A nanobody against bacterial ribosomal protein bS20

A leucine stands out among the lysines, arginines and serines of this site, a large hydrophobic side chain on a mostly polar, positively charged set of helices. It belongs to the target, bacterial small ribosomal subunit protein bS20.

Target sequence: MANHASAIKRHKQSEKRRERNTSVKSTVRTAVKKVKDAVAAGKADEAKTSLSNAVSELGKAASKGVIHRNNASRKAARLSKLVNEKAK

Starting nanobody sequence: EVQLVESGGGLVQAGGSLRLFCAASGFTLSSYPVAWLRQAPGKRREWVALITTIDIAGYADSVKDRFTISRDNAKNTVSLQMNSLKPEDTAIYFCARLDEDGDELWGQGTQVTVSS

In silico complex, binder last:
């Protein structure tokens, strides 16, 4: 009986954590896409603003362990290069 | 040979300010995005701020409007100005060079202690 109740609690907590991680990943994906879209549209000021937000969201996701820190580092470096080359 | 060295840490009262420095040797720091991270006792290393190669910065929500990251290319350094410090900011602060392959070069850290 106690093991059954503990299993239900553990499942609910796991499901809640998975939903939160999915939301954080979606936020990061949207932020990265905004940078790329602004660059593609030739909107230099928007690209720089979007880059600041994307960098913040990448760092936040890495701190929460939702994405690996090296993944966040790679994306931040590549987005910075993209904006520098296209929206300077 | 290729190093980052953090400095400027210390003990400060709540509400006070500190400025941290990240100095690079063996390479040109301005060619890379640079991040500050921190690790409090018993916690994971958490991201604090990042400055891009075009001086666009991003910040963690907990430090936004209190911390400012900046570059000094003439001195080959990046700094973190920390204002309105809180006991929760107590941590070892690390700087890291980021690259396009996801590799990170780390310093050894500088301790910041904020007393109430």
């Amino acid at each position: 009986m106690a093991n059954h109740a503990s299993a239900i609690k553990r499942h609910k907590q796991s499901e809640k954590r998975r939903e939160r991680n999915t939301s954080v990943k979606s936020t990061v994906r949207t932020a990265v896409k905004k940078v790329k879209d602004a660059v593609a549209a030739g909107k230099a000021d928007e690209a720089k603003t979007s880059l600041s937000n994307a960098v913040s969201e990448l760092g936040k996701a890495a701190s929460k362990g939702v994405i690996h820190r090296n993944n966040a580092s790679r994306k931040a470096a590549r987005l910075s290069k993209l904006v520098n080359e296209k929206a300077k | 040979e290729v190093q980052l060295v953090e400095s400027g840490g210390g003990l400060v009262q709540a509400g006070g300010s500190l400025r941290l420095f990240c100095a690079a040797s063996g390479f040109t720091l301005s060619s890379y995005p640079v991040a500050w991270l921190r690790q409090a006792p018993g916690k994971r290393r958490e991201w604090v701020a990042l400055i891009t190669t075009i001086d666009i910065a991003g910040y963690a929500d907990s430090v936004k409007d209190r911390f400012t990251i900046s570059r000094d290319n003439a001195k080959n350094t990046v700094s973190l100005q920390m204002n309105s410090l809180k006991p929760e900011d107590t941590a070892i602060y690390f700087c890291a060079r980021l690259d396009e392959d996801g590799d990170e070069l780390w310093g050894q850290g500088t301790q910041v202690t904020v007393s109430s």

Residues are numbered sequentially along each chain, without an antibody scheme. All structures and outcomes here were computed, so they are plausible predictions that no experiment has checked.

At the start, the binder's CDR2 covered that leucine, target Leu51, and neighbors including Val55 and Val83. CDR3 reached target Arg69, Arg78 and Lys81, while binder framework residue Trp47 lay against target Ser56 and Gly59. Each step was compared with the reference, the best design up to that point.

The first step, P33F in CDR1, was strongly disfavored by the calculation. Binder Pro33 had rested against target Ala77, and with phenylalanine the complex could not be modelled with confidence. An aromatic ring may have been too large for such a close approach to the helix.

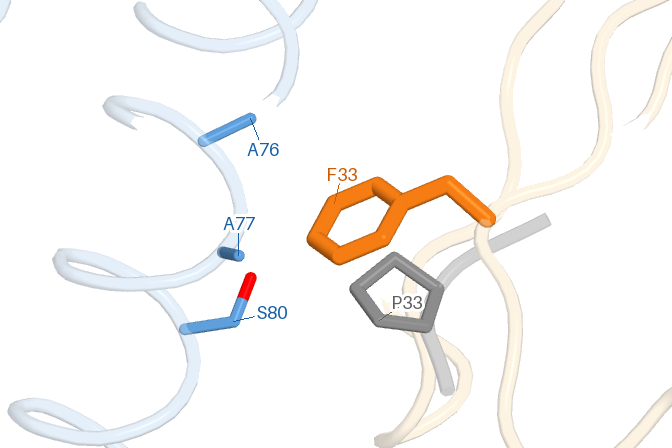
P33F beside target Ala76, Ala77 and Ser80, with the old side chain in gray, the new one in orange and target residues in blue. Here and below, any dashes link polar atoms that lie close in one sampled model; the text follows the consensus of the predictions, so the two can differ.

With L98F in CDR3, predicted affinity decreased. Binder Leu98 had packed against target Ser73, whereas the variant gave no reliable pose. Crowding by the larger, stiffer side chain was a possible cause.

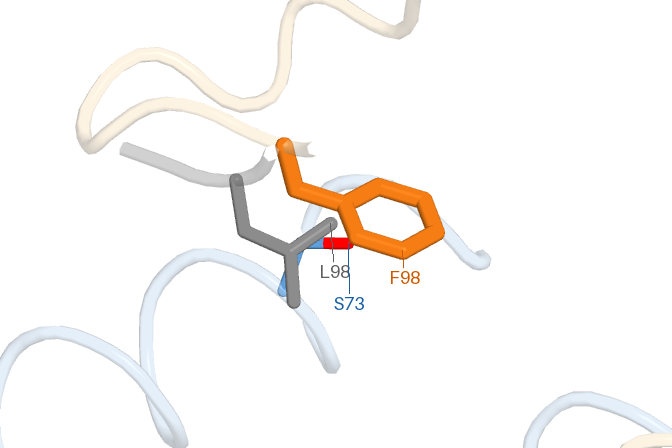
L98F next to target Ser73.

L50I in CDR2 was predicted to strengthen binding. Both side chains packed on target Val55, and the only new feature, binder Arg45 nearing the similarly charged target Arg69, did not explain a gain. Isoleucine branches closer to the backbone and may have fitted the valine better. This design became the reference.

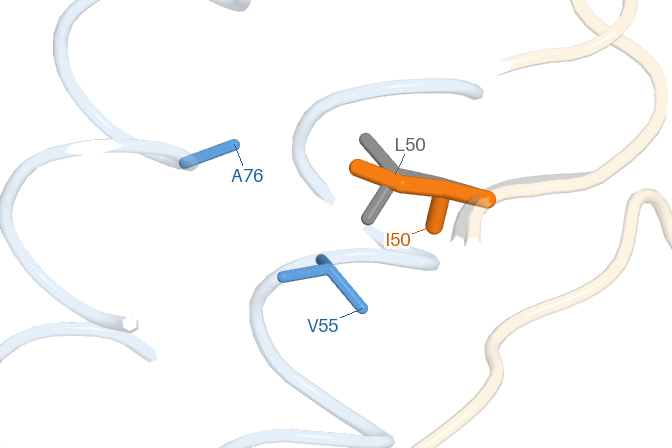
L50I with target Val55 and Ala76.

Together, T53H in CDR2 and E104R in CDR3 were predicted to weaken binding. Binder Thr53 had only grazed target Ser80 and Asn84; histidine packed on both and hydrogen-bonded to Ser80. However, binder Arg104 replaced a salt bridge to target Arg69 with a like-charge pairing and lost the hydrogen bond to target Ser73. The backbone bond from binder Gly102 to target Asn70 also disappeared. The charge reversal seemed the likelier cause, though it was not tested alone.

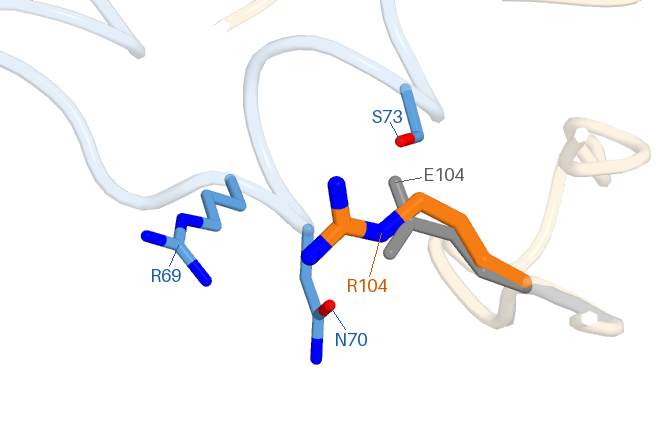
E104R with target Arg69, Asn70 and Ser73.

The calculation favored the next pair, T53I and G102Y. Binder Ile53 turned threonine's glancing contact into packing on target Ser80 and Asn84, with a backbone hydrogen bond to Ser80. In CDR3, Tyr102 gave up glycine's bond to target Asn70 and only brushed target Arg74, but neighboring binder Asp103 now bonded to Asn70 and formed a salt bridge with Arg74. Either the packing or the new polar contacts could have helped, and both mutations were carried forward.

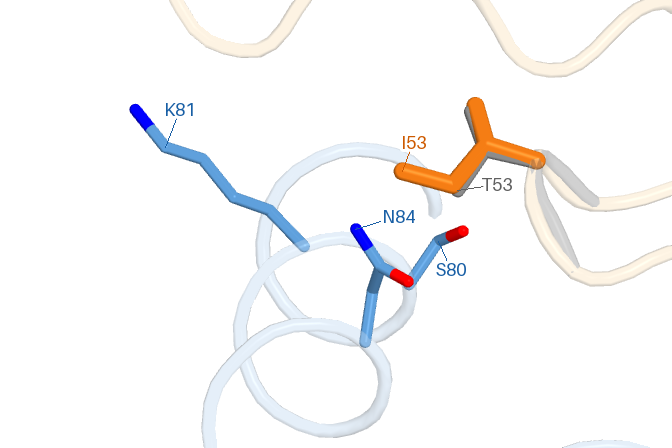
T53I with target Ser80, Lys81 and Asn84.

I56V in CDR2 left predicted affinity essentially unchanged. In the reference, binder Ile56 packed on target Lys48 and Ser52; valine kept both and also touched Leu51. The extra carbon of isoleucine appeared to matter little, and the reference was retained.

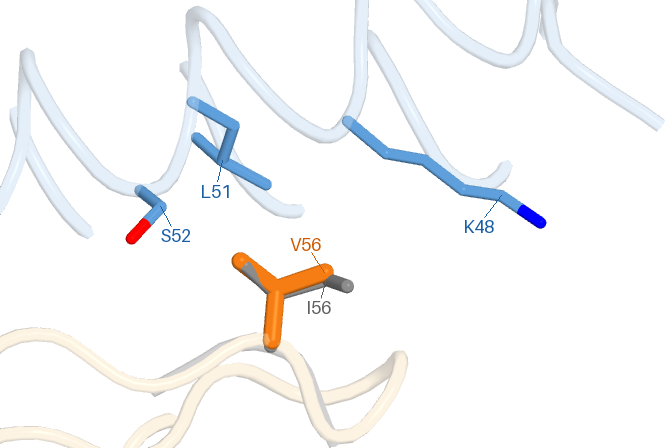
I56V with target Lys48, Leu51 and Ser52.

Predicted affinity decreased sharply with T52D in CDR2. Like threonine, aspartate packed on target Leu51 and Ser80, and it added a hydrogen bond to Ser80, while binder Glu100 gained a salt bridge to target Arg78. Yet binder Ile53 lost its packing on Ser80, Ile54 on Leu51, and Trp47 on target Lys60. Placing a charge against a leucine probably cost more than the new bonds returned.

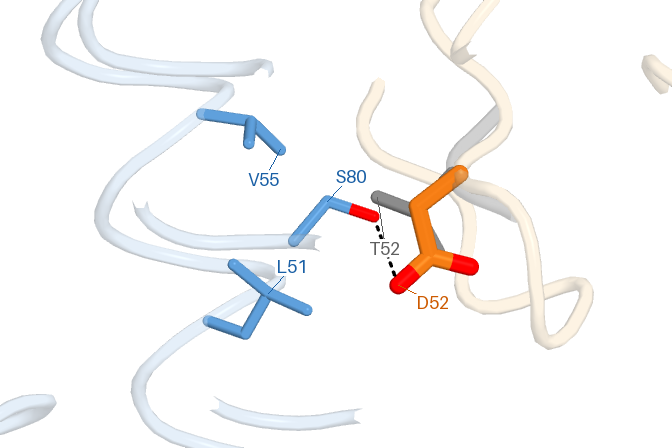
T52D with target Leu51, Val55 and Ser80.

P33M was disfavored by the calculation. Methionine extended proline's contact with target Ala77 to Ala76 and Ser80. Meanwhile, binder Trp47 moved from target Ser56 and Lys60 toward Leu58, and binder Glu100 left Ala77. The longer side chain seemed to gain local contacts by shifting the rest of the binder.

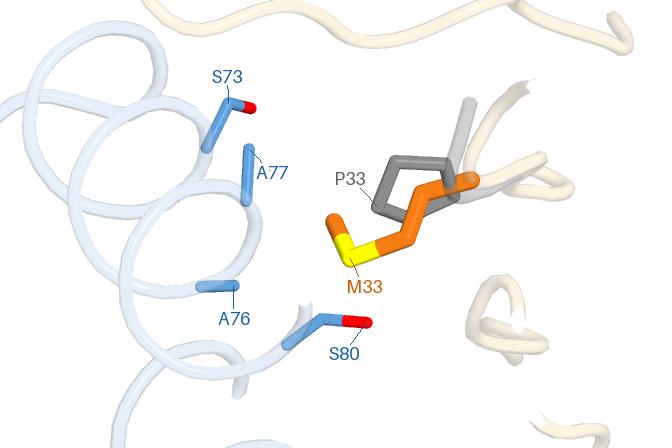
P33M with target Ser73, Ala76, Ala77 and Ser80.

Combining T52I with D101A in CDR3 was predicted to weaken binding greatly. Binder Ile52 kept threonine's contacts with target Leu51 and Ser80, and Ala101, like the aspartate, hardly reached target Arg74. The losses lay elsewhere: the backbone bonds from binder Ile53 to Ser80 and from Trp47 to target Ser63, and Trp47's packing on target Lys60. Extra bulk at position 52 may have displaced the binder, although the two effects were not separated.

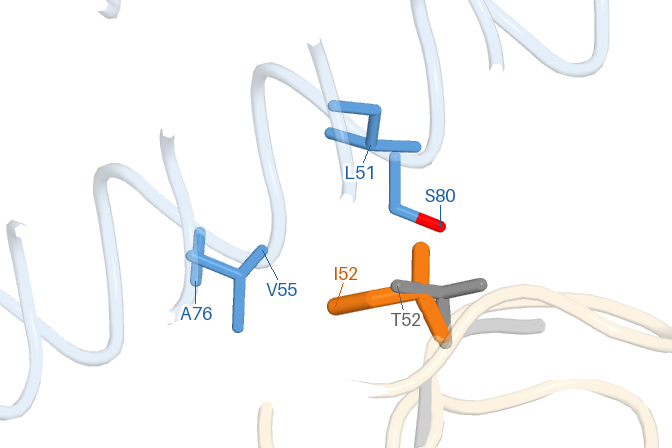
T52I with target Leu51, Val55, Ala76 and Ser80.

I54T in CDR2, paired with D103W, brought a large decrease in predicted affinity. No dependable pose remained. Binder Ile54 had covered target Leu51, Val83 and Asn84, a largely nonpolar patch that threonine would be expected to fill poorly. Tryptophan could not reproduce binder Asp103's salt bridge to target Arg74. Either loss might have been responsible.

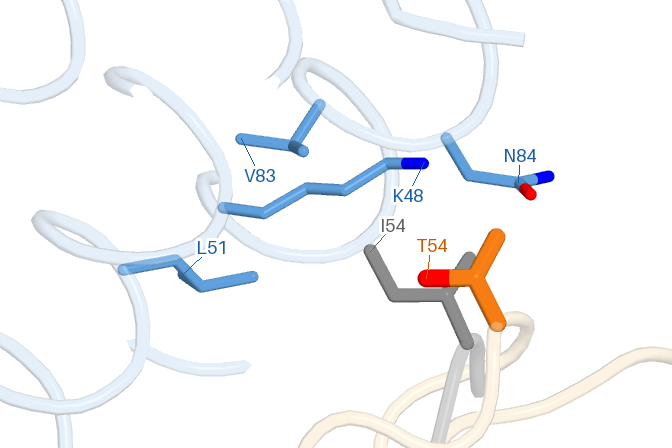
I54T with target Lys48, Leu51, Val83 and Asn84.

The calculation strongly disfavored P33I with I54L. Binder Ile33 added target Ala76 and Ser80 to the Ala77 contact, while Leu54 exchanged target Leu51 for Lys48, keeping Val83 and Asn84. Binder Trp47 slid onto target Val55, Leu58 and Ala72, leaving Ser56 and Lys60 and losing its bond to Ser63. The shift resembled that with P33M, but the lost Leu51 contact could also have contributed.

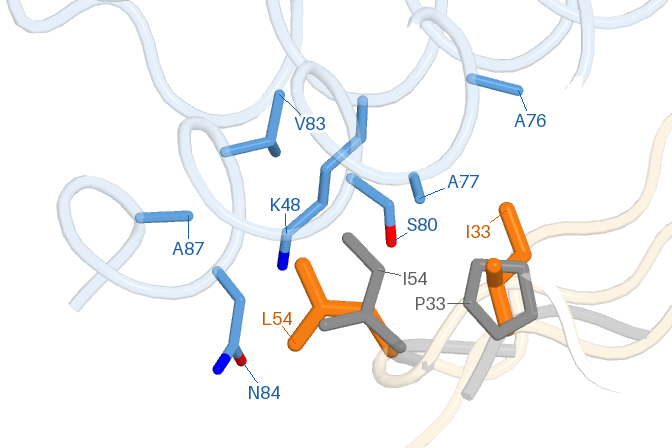
I54L and P33I with target Lys48, Ala76, Ala77, Ser80, Val83, Asn84 and Ala87.

D101S made no clear difference to predicted binding. Aspartate and serine both made only marginal contact with target Arg74, so this charge apparently contributed little. It also hinted that T52I had been the costlier partner of D101A. The reference kept Asp101.

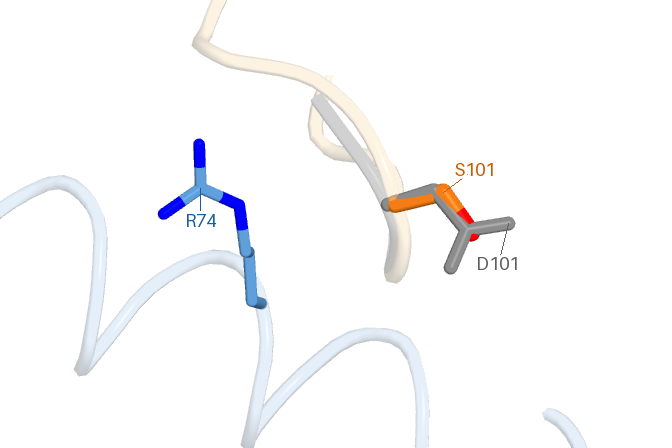
D101S near target Arg74.

For I54F, predicted affinity fell steeply. Phenylalanine kept the contact with target Asn84 and reached Lys48, but left Leu51 and Val83. Binder Ile53 also lost its packing on target Ser80, and Trp47 on target Lys60. The flat ring seemed unable to settle where isoleucine had, suggesting that shape mattered as well as hydrophobicity.

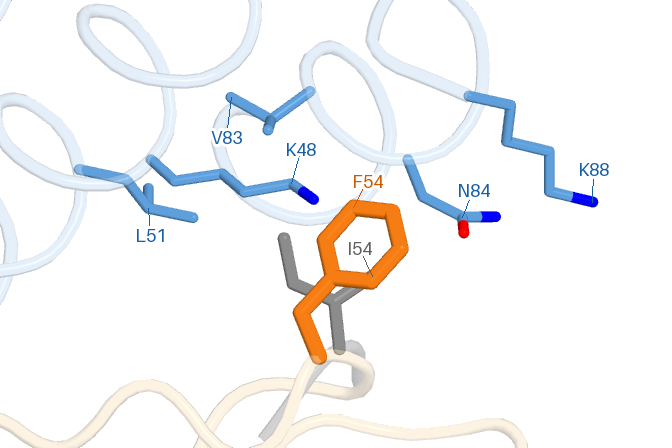
I54F with target Lys48, Leu51, Val83, Asn84 and Lys88.

T52E and Y102Q together were predicted to weaken binding substantially. Binder Glu52 added target Val55 to threonine's contacts with Leu51 and Ser80, while Gln102 stayed as peripheral to target Arg74 as tyrosine had been. Binder Ile53 lost its packing on Ser80, and Trp47 again traded target Ser56 and Lys60 for Leu58. New contacts, including a backbone bond from binder Glu100 to Arg74, did not compensate. Given the T52D result, an acid among nonpolar residues was the more probable cause.

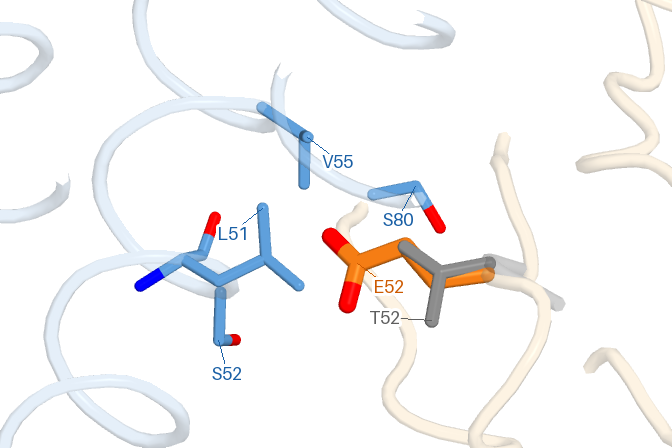
T52E with target Leu51, Ser52, Val55 and Ser80.

G58T in CDR2 with D103V was heavily disfavored by the calculation. Binder Gly58 had skimmed target Ser52, Val55 and Ser56. Threonine packed on Ser52, but binder Ala57 lost its backbone bond to that serine, and Ile54 left target Val83 and touched Lys48. Binder Val103 lacked aspartate's hydrogen bond to target Asn70 and salt bridge to Arg74. Both crowding in CDR2 and lost charge pairing in CDR3 were plausible explanations.

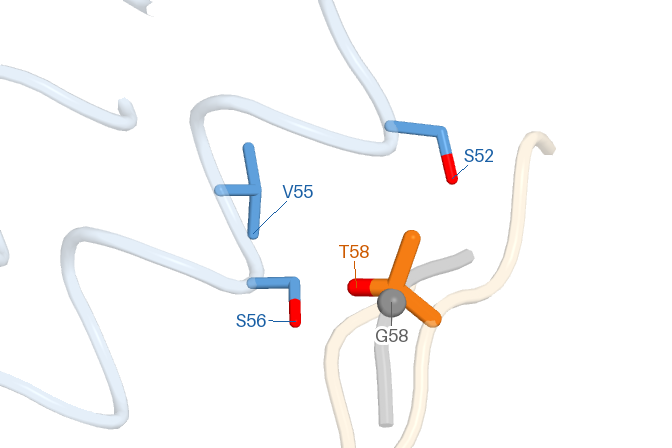
G58T with target Ser52, Val55 and Ser56.

Predicted affinity decreased when the reversal I50L was combined with E100S in CDR3. Binder Leu50 still packed on target Val55. Ser100 kept glutamate's packing on target Ala77 and Arg78 and made a backbone bond to Arg78, but lost the salt bridge to Lys81. Binder Trp47 also lost target Lys60. Since leucine had already been the less favored residue at position 50, the salt bridge's share was uncertain.

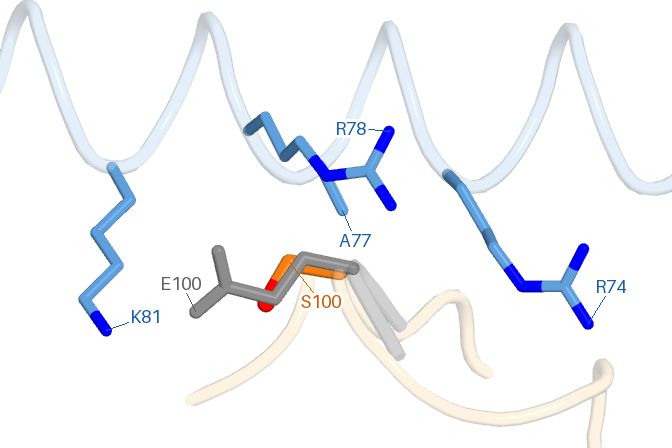
E100S with target Arg74, Ala77, Arg78 and Lys81.

L98G was predicted to strengthen binding. Glycine made only faint contact with target Ser73, where leucine had packed, so added contact did not explain the gain. Together with the L98F result, this suggested that bulk here hindered CDR3 from settling against the helix. The mutation was kept.

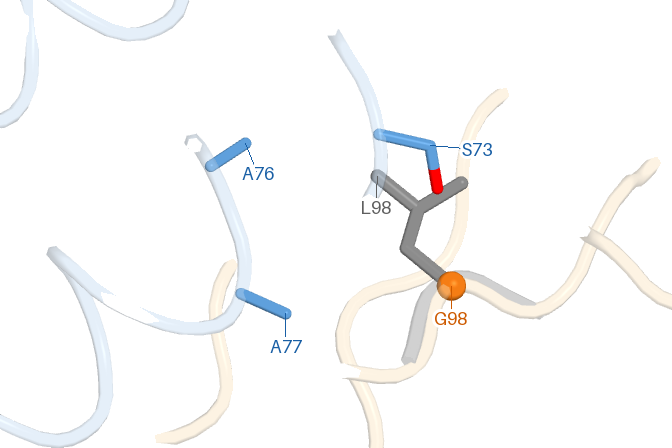
L98G with target Ser73, Ala76 and Ala77.

That design was the best overall, carrying L50I, T53I, L98G and G102Y. The calculation favored it strongly over the start and modelled its interface with confidence.

Final nanobody sequence: EVQLVESGGGLVQAGGSLRLFCAASGFTLSSYPVAWLRQAPGKRREWVAIITIIDIAGYADSVKDRFTISRDNAKNTVSLQMNSLKPEDTAIYFCARGDEDYDELWGQGTQVTVSS

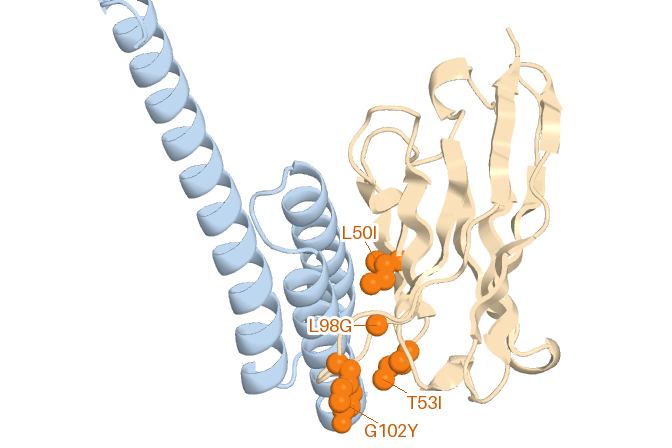
The final complex, with the target in pale blue, the binder in pale orange and side chains that differ from the start as orange spheres.

Against this target, the predictions favored a closely fitted CDR2 with branched side chains: binder Ile50 on target Val55, Thr52 on Leu51 and Ser80, and Ile54 on Leu51, Val83 and Asn84. Binder Ile53, on target Ser80 and Asn84, was favored as part of a pair, and position 56 accepted isoleucine or valine. Backbone bonds from binder Ala57, Tyr59 and Trp47 to target Ser52, Ser56 and Ser63, respectively, completed this surface.

Around it, the favored designs matched binder acids to target bases: Asp61 to Lys60, Glu100 to Lys81, Asp103 to Arg74 and Glu104 to Arg69. None of these was tested alone, and the peripheral Asp101 could become serine without predicted cost. Small residues suited the close approaches, with proline at binder position 33, glycine at 98 and possibly glycine at 58. The predictions argued against extra bulk at those positions, charge or greater size at 52, an aromatic ring at 54 and, more tentatively, a positive charge facing target Arg69.